# Redesigning a minibinder against 2-iminobutanoate/2-iminopropanoate deaminase

The target is 2-iminobutanoate/2-iminopropanoate deaminase.

Target sequence: MQPLIHARDIQGTPHPGHYSHYALSSGLMFISGLLPVTPAGEMRNTASFAEQTSQVLANLEACLQQEGLNKHHLVMVRVYLADVGLWAEFNRLYAQWLGEWKPARAIMPVPELHYGVLLEVEATAATGR

Starting binder sequence: SEKVREARKIVEELKSIPDDLKTEAERVSIEMTEDLLEVYPGADGISDEQFAFLQKMYAKIKARQ

The predicted pose of the binder on its target:
């Protein structure tokens, strides 16, 4: 009997913490909070906000691609920002990255993110399986 | 694994080097690597790519001593 839930990591694993990069269940892919870390493990906490955003979105795309999905499979994207003043720049970069697709989204400013990064993103995608 | 044991040794040595010889990004990368190795004790808890990055960082920091 196959398990109801499959938890997996992307290349660039392992990662610190008791969680998987994503889990699959019921035709959905639940993607854990992604930080601006390179596949080699460089945490880009001192890079510009645009560079950190680019790395996080690349990591999100890598999770999707490992399951044969792309950004058009995104259903919900939740964004945690270290400073609400970053909202406008995030919105511009995010829209540029997504193009015309507009999944559900929430952006939440938070007091501090692990390792001093400027953003963290979690997401849910539809697998069609 | 041998890679995990060597990685732990490198991290411990890097922690002993004064912080003014390490960039902020390097200090965070050392912290993240330490956290990684604590989660995966007794398993192969560092990828080859992560280990290569750690070794490069180690060489750079050692050169500054």
């Amino acid at each position: 009997m196959q398990p109801l839930i499959h938890a997996r990591d992307i290349q660039g694993t392992p990662h610190p913490g008791h969680y998987s990069h994503y889990a699959l269940s019921s035709g959905l892919m639940f993607i854990s909070g992604l930080l601006p870390v390179t596949p080699a493990g460089e945490m880009r906490n001192t890079a510009s906000f645009a560079e950190q955003t680019s790395q996080v979105l690349a990591n999100l795309e890598a999770c999707l691609q490992q399951e044969g999905l792309n950004k058009h499979h995104l259903v919900m994207v939740r964004v945690y920002l270290a400073d609400v003043g970053l909202w406008a720049e995030f919105n511009r970069l995010y829209a540029q990255w997504l193009g015309e697709w507009k999944p559900a989204r929430a952006i939440m400013p938070v007091p501090e993110l692990h390792y001093g990064v400027l953003l963290e993103v979690e997401a849910t995608a539809a697998t069609g399986r | 694994s041998e890679k995990v044991r060597e990685a732990r040794k490198i991290v411990e040595e890097l922690k002993s080097i004064p912080d003014d010889l390490k960039t902020e990004a390097e200090r965070v990368s050392i912290e993240m690597t330490e956290d990684l190795l604590e989660v995966y004790p007794g398993a192969d808890g560092i990828s080859d790519e992560q280990f290569a990055f750690l070794q490069k960082m180690y060489a750079k920091i050692k050169a500054r001593q």

The structures here are modelled, and every effect on binding comes from comparing a structure predictor's interface scores, so nothing below is a laboratory measurement.

## Trial 1: T33F

The first mutation replaces Thr33, in the binder's helix 2, with phenylalanine. In the starting design Thr33 has no steady contact with the target, so a small polar side chain gives way to a large aromatic one at a position that is contributing little.

The way I see it, T33F is a gain for binding, as predicted, and a plain one. It becomes the incumbent. Phe33 now lies against the target's Gly41. Nearby, the binder's Asp35 picks up Pro16 and Gln50 picks up Ala40, while Met32 gives up Val37 and Met43. The likely reason is that a broad nonpolar ring covers target surface that threonine leaves alone.

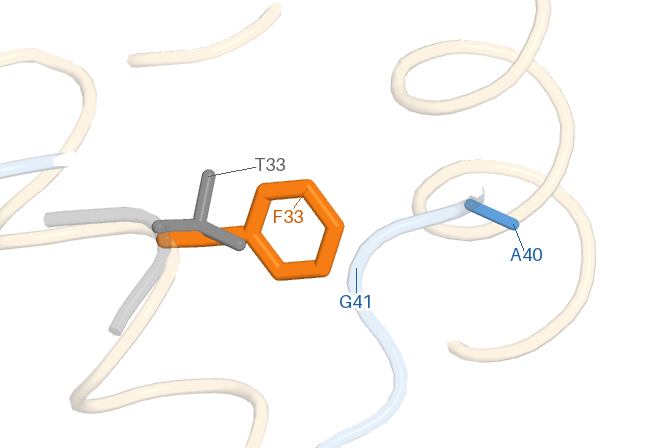
Close-up of T33F, with the old side chain in gray, the new one in orange and the target's Ala40 and Gly41 in blue. Each close-up shows one of several predicted models, with close polar atoms joined by dashes; the description keeps to bonds found in a majority of the models.

## Trial 2: Y40H

Tyr40 sits in the loop after helix 2. In the incumbent it touches the target's Gly17 and its side chain hydrogen-bonds to that residue's backbone. The mutation swaps it for histidine, a smaller ring that is still able to hydrogen-bond.

Quick pass on Y40H: it seems binding-neutral in the prediction, and the incumbent stays. His40 turns to a neighboring stretch, resting on Pro14 and hydrogen-bonding to the backbone of His15. The binder's Asp35 loses its contact with Pro16. One polar contact seems to stand in for another, which would fit the flat result.

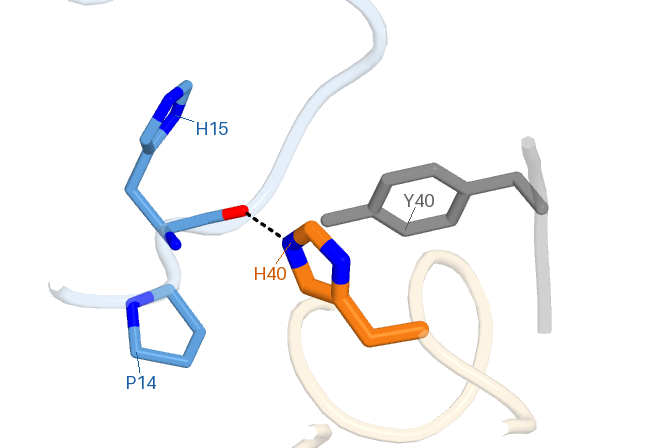
Close-up of Y40H, with the old binder laid onto the new pose and the target's Pro14 and His15 drawn.

## Trial 3: L36Q

Leu36, on helix 2, lies against the target's Pro14, His15 and Pro16. Glutamine is similar in length but polar, so this mutation changes the character of the contact more than its reach.

The binding call for L36Q against the target is no change, by prediction, and the incumbent is kept. Gln36 touches the same three target residues, and the binder's Met32 regains Met43. The unchanged footprint suggests that this spot accepts either a greasy or a polar side chain of about this size.

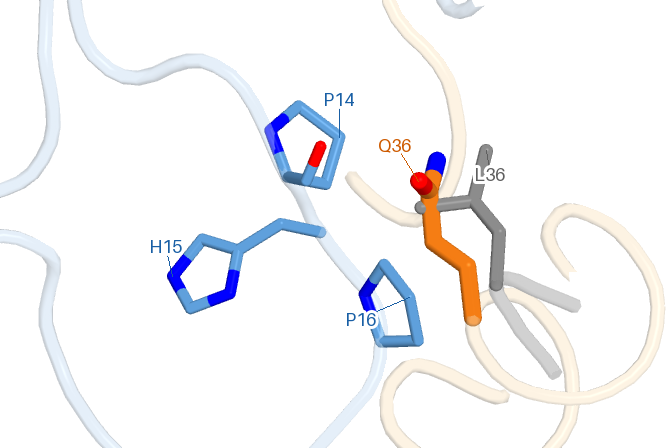
Close-up of L36Q beside the target's Pro14, His15 and Pro16.

## Trial 4: D44N

Asp44 is a loop residue that touches the target's Pro14. Asparagine keeps nearly the same shape but removes the negative charge.

Predicted binding to the target after D44N: unchanged, tentatively. The incumbent stands. Asn44 keeps Pro14 and adds a side-chain hydrogen bond to the backbone of His15. That extra bond brings no visible benefit, and the contacts alone do not say why.

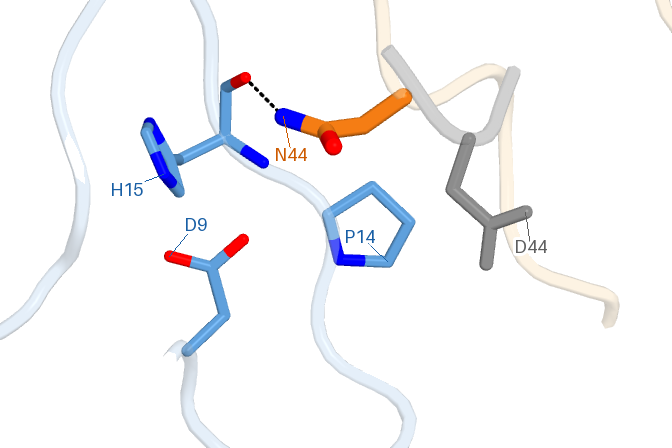
Close-up of D44N, with the target's Asp9, Pro14 and His15 drawn.

## Trial 5: A25K

Ala25, on helix 2, makes only glancing contact with the target's Asn45 and Thr46. Lysine is much longer and carries a positive charge, and the target has an acidic residue, Glu42, within possible reach.

If this binder is edited by A25K, it will bind the target less strongly, according to the prediction. The loss is plain, and the incumbent remains. Lys25 does form a salt bridge with Glu42, so the new charge finds a partner. The modelled cost must lie elsewhere; perhaps the long, charged side chain is a poor fit where a tiny one sat.

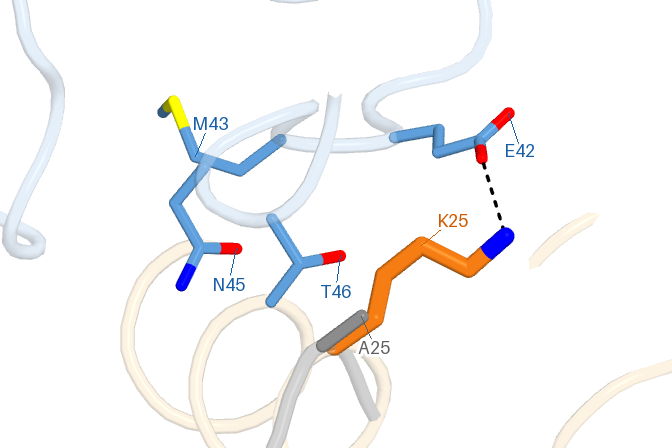
Close-up of A25K, with the target's Glu42, Met43, Asn45 and Thr46 drawn.

## Trial 6: E24L/I46A/E49D

Three mutations arrive together. Glu24, on helix 2, rests on the target's Thr46 and becomes leucine, losing its charge. Ile46, in the loop, only grazes Pro14 and is cut down to alanine. Glu49, on helix 3, lies against Pro39 and Ala40 and becomes aspartate, which keeps the charge on a shorter side chain.

The way I see it, E24L/I46A/E49D is a loss for binding, and a large one in the prediction. The incumbent is retained. The model does not settle on a reliable placement for this variant, so its new contacts cannot be read. Nor can the damage be assigned to any one of the three.

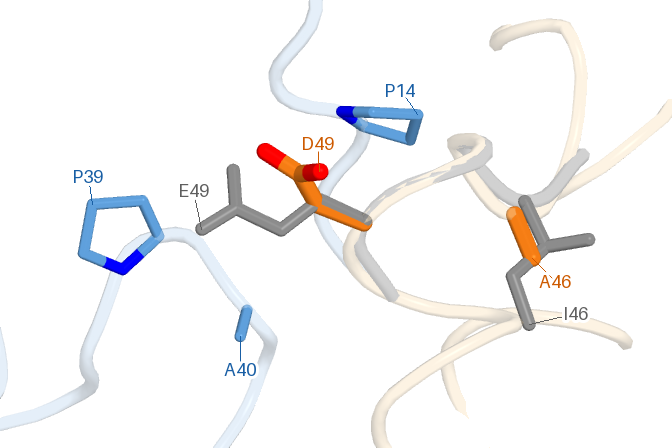
Close-up of E49D and I46A, with the variant laid onto the earlier design's pose and the target's Pro14, Pro39 and Ala40 drawn.

## Trial 7: Y40H/F53L

Y40H returns, again replacing the tyrosine that hydrogen-bonds to the backbone of the target's Gly17. With it comes F53L on helix 3, where Phe53 covers the target's Ala40, Gly41 and Glu42. Leucine is still nonpolar but smaller, and it has no ring.

Quick pass on Y40H/F53L: the pair seems to hurt binding, a plain predicted loss, and the incumbent stays. His40 again touches Pro14 and hydrogen-bonds to the backbone of His15. Leu53 keeps Gly41 and Glu42 but drops Ala40. The binder's Phe33, Asp35 and Glu49 lose Gly41, Pro16 and Pro39 respectively, while Met32 gains Met43. Since Y40H alone is neutral on this same incumbent, suspicion falls on F53L, probably through lost aromatic bulk.

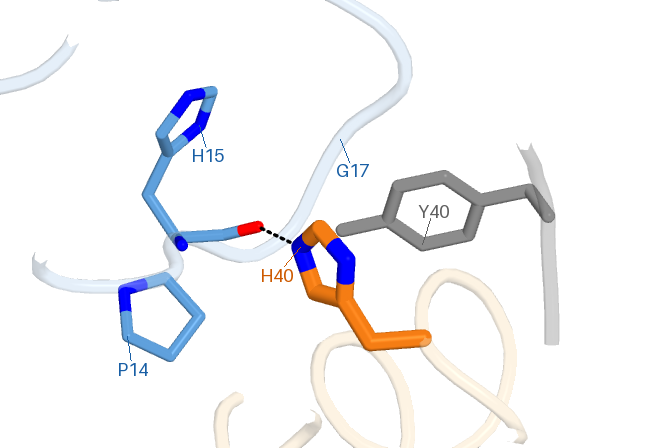
Close-up of Y40H, with the old binder laid onto the new pose and the target's Pro14, His15 and Gly17 drawn.

## Trial 8: M32F/L36Q/V39Y

All three mutations are on helix 2. Met32 touches the target's Pro16, Gly41 and Tyr115 and becomes phenylalanine. Leu36, on Pro14, His15 and Pro16, becomes glutamine. Val39, which has no steady target contact in the incumbent, becomes tyrosine, a much larger side chain with a hydroxyl group.

The binding call for M32F/L36Q/V39Y against the target is a gain, a plain one by prediction, and this triple becomes the incumbent. Phe32 now spans Pro16, Val37, Gly41, Met43 and Tyr115. Gln36 holds its old footprint. Tyr39 reaches Gly17 and His18, with a hydrogen bond to His18. The binder's Ser29 also hydrogen-bonds to the backbone of Met43, and Tyr40 adds His15. L36Q is neutral alone on the earlier incumbent, so the added aromatic surface at 32 and 39 is the likelier source, though the two are not separated.

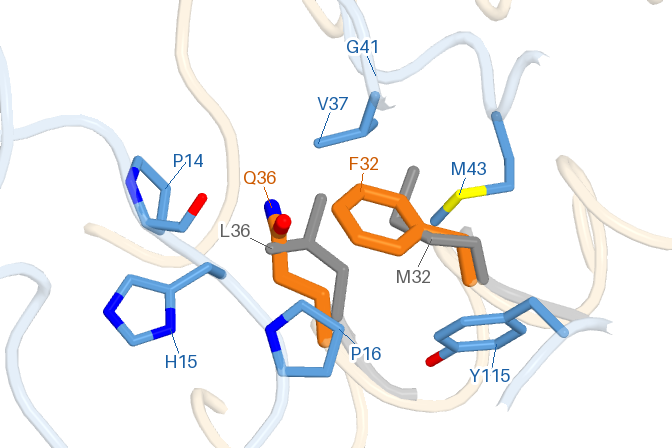
Close-up of M32F and L36Q, with the target's Pro14, His15, Pro16, Val37, Gly41, Met43 and Tyr115 drawn.

## Trial 9: I46W/F53L

Ile46, the loop residue that just brushes the target's Pro14, becomes tryptophan, the bulkiest side chain available. Phe53, on Ala40, Gly41 and Glu42, becomes leucine.

Predicted binding to the target after I46W/F53L: sharply reduced, tentatively. The incumbent holds. The modelled pose is too uncertain to yield contacts for either new residue. F53L is again present in a losing combination, but how much the large tryptophan adds to the harm is unknown.

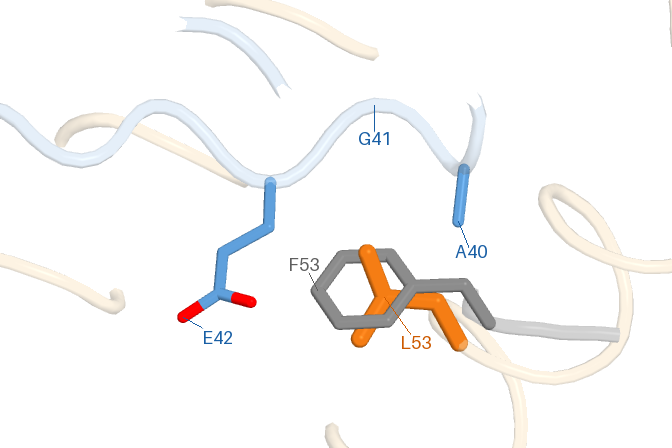
Close-up of F53L, with the target's Ala40, Gly41 and Glu42 drawn.

## Trial 10: E24S/F33R

Glu24, resting on the target's Thr46, becomes serine, which is shorter and uncharged. Phe33, the aromatic residue against Gly41, becomes arginine, which is long, flexible and positively charged.

If this binder is edited by E24S/F33R, it will bind the target less strongly, the prediction says, by a plain margin. The incumbent is unchanged. Ser24 has only slight contact with Asn45 and Thr46, while Arg33 trades the ring's contact for a hydrogen bond to the backbone of Ala40. One hydrogen bond may not repay the loss of nonpolar cover, but the weakened contact at 24 could matter as well.

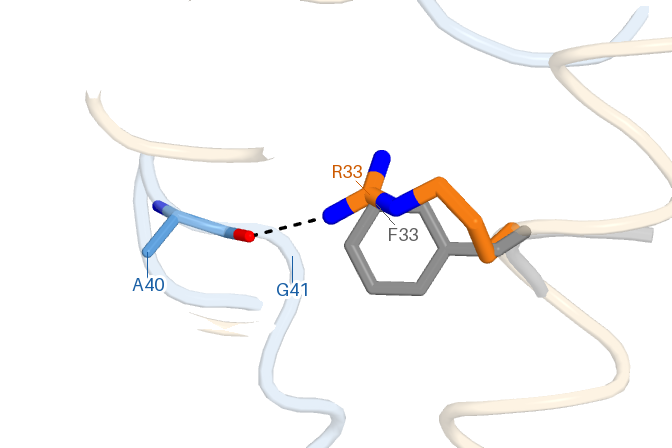
Close-up of F33R beside the target's Ala40 and Gly41.

## Trial 11: F53V

Here Phe53 is changed on its own. It sits on helix 3 against the target's Ala40, Gly41 and Glu42, and valine keeps the nonpolar character while removing the ring and much of the reach.

The way I see it, F53V is a loss for binding, and the predicted drop is large. The incumbent stays in place. Val53 touches only Glu42. The binder's Ser29 loses its hydrogen bond to the backbone of Met43, and Glu49 loses Pro39. With no other mutation present, the inference is fairly direct: valine looks too small to cover this patch.

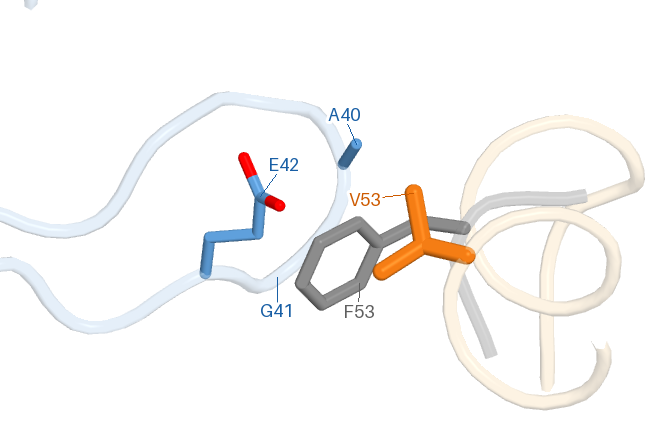
Close-up of F53V, with the target's Ala40, Gly41 and Glu42 drawn.

## Trial 12: A25V/F32M/E49D

Ala25, with its faint contact to the target's Asn45 and Thr46, becomes the bulkier valine. Phe32, which spans Pro16, Val37, Gly41, Met43 and Tyr115, goes back to methionine. Glu49, on Pro39 and Ala40, becomes the shorter aspartate.

Quick pass on A25V/F32M/E49D: the combination seems to hurt binding badly in the prediction, and the incumbent is kept. No dependable pose emerges, so the new contacts stay unknown. Methionine at 32 served in earlier incumbents, which makes it doubtful that F32M explains so large a fall alone.

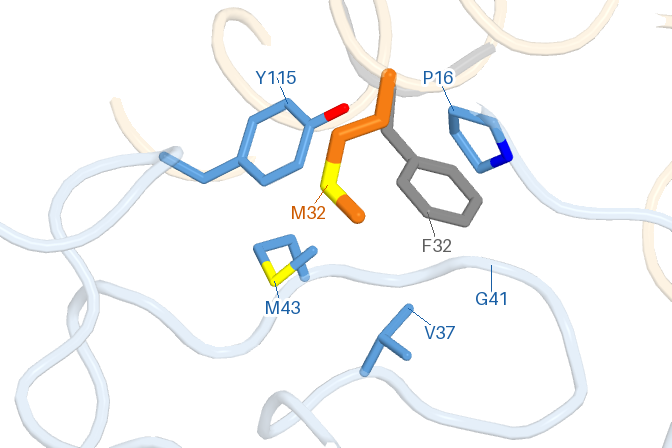
Close-up of F32M, with the variant laid onto the earlier design's pose and the target's Pro16, Val37, Gly41, Met43 and Tyr115 drawn.

## Trial 13: E24L/V28W/Y39T

Three helix 2 positions change. Glu24, on the target's Thr46, becomes leucine. Val28, against Met43, Asn45 and Tyr115, becomes the far larger tryptophan. Tyr39, which touches Gly17 and His18 and hydrogen-bonds to His18, becomes the small, polar threonine.

The binding call for E24L/V28W/Y39T against the target is a loss, predicted to be large. The incumbent survives. The placement of the complex is again unresolved. Lost charge at 24, excess bulk at 28 and lost ring at 39 are all plausible causes, and nothing here separates them.

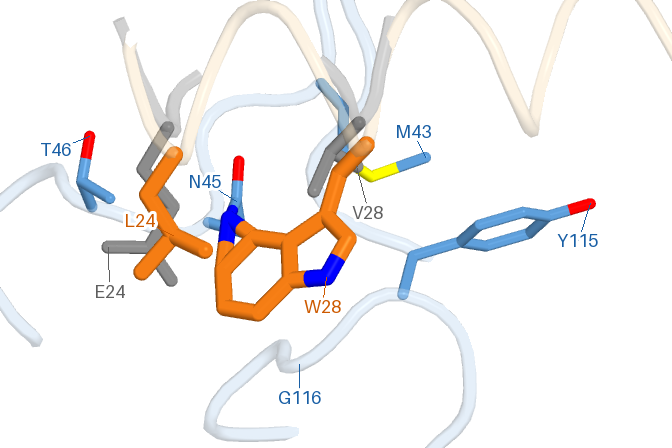
Close-up of V28W and E24L, with the target's Met43, Asn45, Thr46, Tyr115 and Gly116 drawn.

## Trial 14: Y39F/I46S/E49Y

Tyr39 becomes phenylalanine, which keeps the ring but cannot make the side-chain hydrogen bond to the target's His18. Ile46, near Pro14, becomes the small polar serine. Glu49, on Pro39 and Ala40, becomes tyrosine, exchanging a negative charge for an aromatic ring.

Predicted binding to the target after Y39F/I46S/E49Y: greatly reduced, tentatively. The incumbent is retained. The model offers no trustworthy arrangement from which to read contacts, and the three changes cannot be told apart.

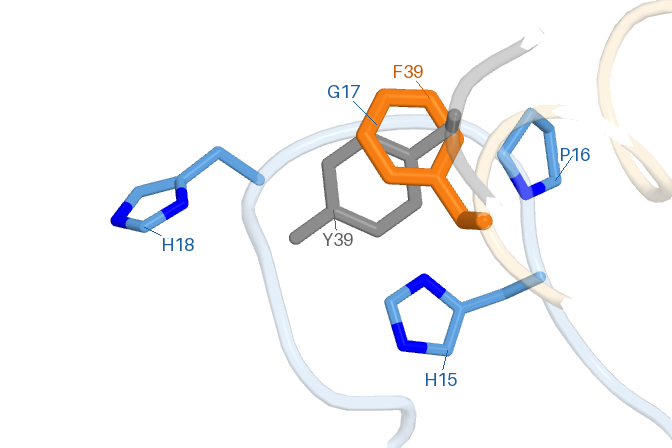
Close-up of Y39F, with the target's His15, Pro16, Gly17 and His18 drawn.

## Trial 15: A25G/Y40H

Ala25, still only skimming the target's Asn45 and Thr46, becomes glycine, the smallest residue of all. Tyr40, which in this incumbent touches Pro14 and His15, becomes histidine.

If this binder is edited by A25G/Y40H, it will bind the target more strongly, by a plain margin in the prediction. The pair becomes the incumbent. Gly25 sits lightly near Met43, Asn45 and Thr46. His40 keeps Pro14 and hydrogen-bonds to the backbone of His15. The binder's Tyr39 gains Pro16 but loses His18 entirely, hydrogen bond included. Y40H is neutral alone in an earlier background, which hints at a role for A25G without proving it.

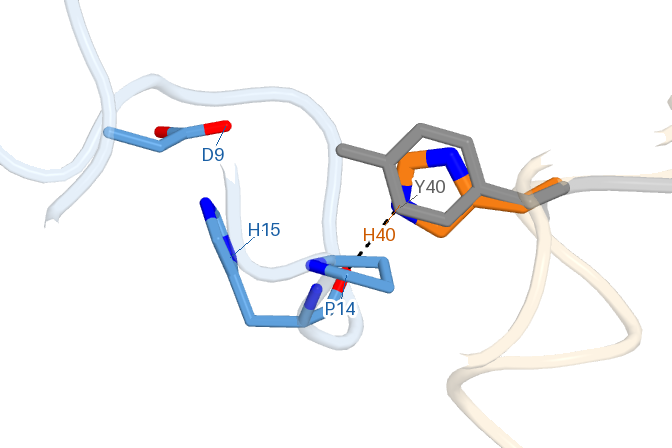
Close-up of Y40H, with the target's Asp9, Pro14 and His15 drawn.

## Trial 16: V28A/F32V/Q50Y

Val28, on the target's Met43, Asn45 and Tyr115, is trimmed to alanine. Phe32, the broad contact reaching from Pro16 to Tyr115, becomes valine. Gln50, on helix 3, touches Ala40 and hydrogen-bonds to the backbone of Pro14; it becomes tyrosine.

The way I see it, V28A/F32V/Q50Y is a loss for binding, with a large predicted fall. The incumbent remains. The complex has no firm modelled pose, so the new side chains cannot be traced. Losing the ring at 32 is a reasonable suspect, but the triple does not isolate it.

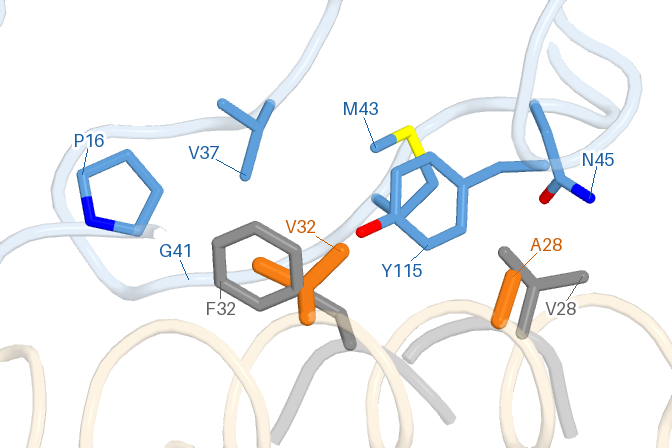
Close-up of F32V and V28A, with the target's Pro16, Val37, Gly41, Met43, Asn45 and Tyr115 drawn.

## Trial 17: V28A

Now V28A is tried alone. Val28 touches the target's Met43, Asn45 and Tyr115 from helix 2, and alanine offers less nonpolar surface in the same place.

Quick pass on V28A: it seems to help binding, a plain predicted gain, and it becomes the incumbent. Ala28 keeps Met43 and Asn45 but gives up Tyr115. The contacts do not explain an improvement; a smaller side chain may simply fit better here. The result also shifts the blame in the previous trial toward F32V, Q50Y or both.

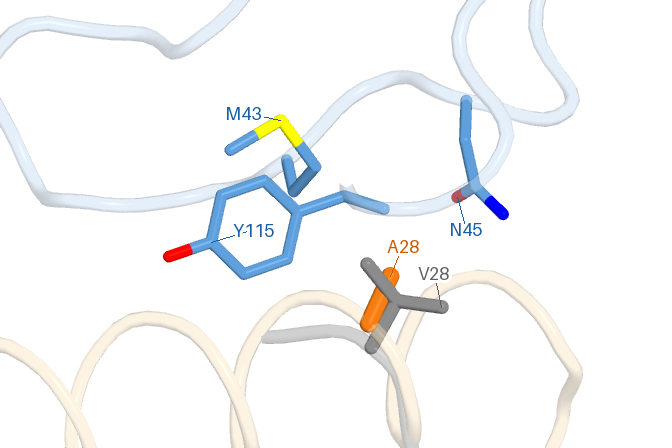
Close-up of V28A, with the target's Met43, Asn45 and Tyr115 drawn.

## Trial 18: S29A/Q36L/I46L

Ser29, on helix 2, hydrogen-bonds to the backbone of the target's Met43, and alanine removes that ability. Gln36, on Pro14, His15 and Pro16, returns to leucine. Ile46, close to Pro14, becomes leucine, a change of shape more than of size.

The binding call for S29A/Q36L/I46L against the target is a loss, and a large one as predicted. The incumbent stands. Ala29 is left with weak contact to Gly41 and Met43, while Leu36 and Leu46 keep their predecessors' neighbors. The binder's Glu31 gains a hydrogen bond to His114. The missing Ser29 hydrogen bond is the clearest change, so it is the leading suspect, though not an isolated one.

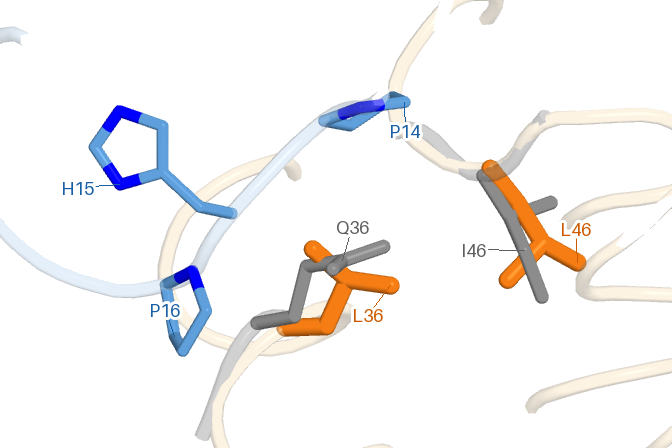
Close-up of Q36L and I46L, with the target's Pro14, His15 and Pro16 drawn.

## Trial 19: G25P/F53L

Gly25, lightly placed near the target's Met43, Asn45 and Thr46, becomes proline, a rigid residue that often disturbs a helix. Phe53, on Ala40, Gly41 and Glu42, becomes leucine.

Predicted binding to the target after G25P/F53L: plainly reduced, tentatively. The incumbent is not replaced. Pro25 makes firmer contact with Thr46, and Leu53 still touches all three of its target residues. The contact pattern therefore does not account for the loss; proline's strain on the helix and the missing ring at 53 are both possible.

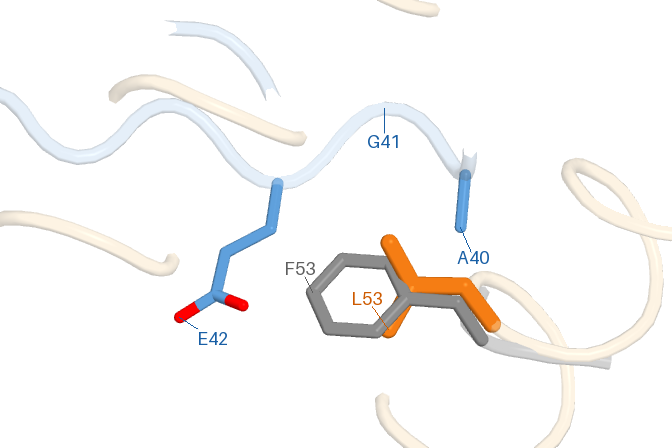
Close-up of F53L, with the target's Ala40, Gly41 and Glu42 drawn.

## The final design

The best design overall is the one set by V28A. Relative to the start it carries A25G, V28A, M32F, T33F, L36Q, V39Y and Y40H, and its predicted binding is far better than the starting design's.

Final binder sequence: SEKVREARKIVEELKSIPDDLKTEGERASIEFFEDQLEYHPGADGISDEQFAFLQKMYAKIKARQ

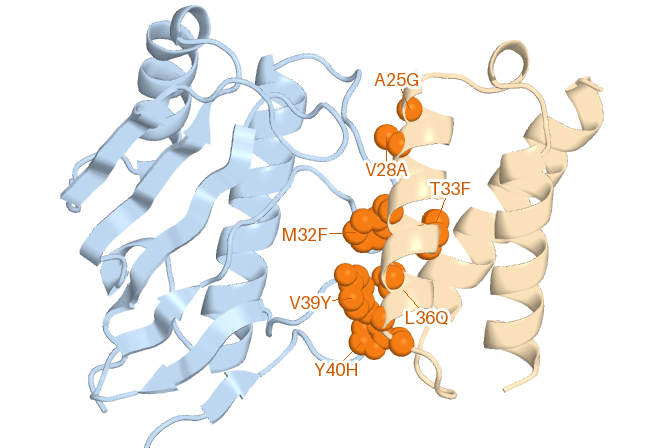
The whole final complex, with the target in pale blue, the binder in pale orange and the side chains that differ from the start as orange spheres.

## What this target wants from a binder

The predictions favor an aromatic strip across the target's loops. Phe53 is the firmest lesson: valine alone costs a great deal, and leucine appears only in losing combinations. Phe33 earns its place by itself, covering Gly41, and arginine there loses when paired with E24S. Phe32 makes the widest contact, from Pro16 to Tyr115. Methionine is workable there in earlier designs, while valine is seen only in a failed triple.

Beside Met43, Asn45 and Thr46, small residues are favored. Alanine at 28 beats valine, and glycine at 25 belongs to a winning pair. Lysine at 25 loses even with a salt bridge to Glu42, a reminder that gaining a contact is not the same as gaining predicted affinity.

Near Pro14 to Gly17 the demands are looser. Position 36 takes leucine or glutamine, 40 takes tyrosine or histidine, and 44 takes aspartate or asparagine, each pair about equal when swapped alone. Tyrosine at 39 arrives with a winning triple, and its hydrogen bond to His18 is later lost without harm to the prediction.

Some advice is only caution. Glu24, Ser29, Ile46, Glu49 and Gln50 are best left alone, since every change to them falls in a losing combination, yet none is tested singly. Above all, avoid shrinking the ring at 53 or placing a long charged side chain at 25.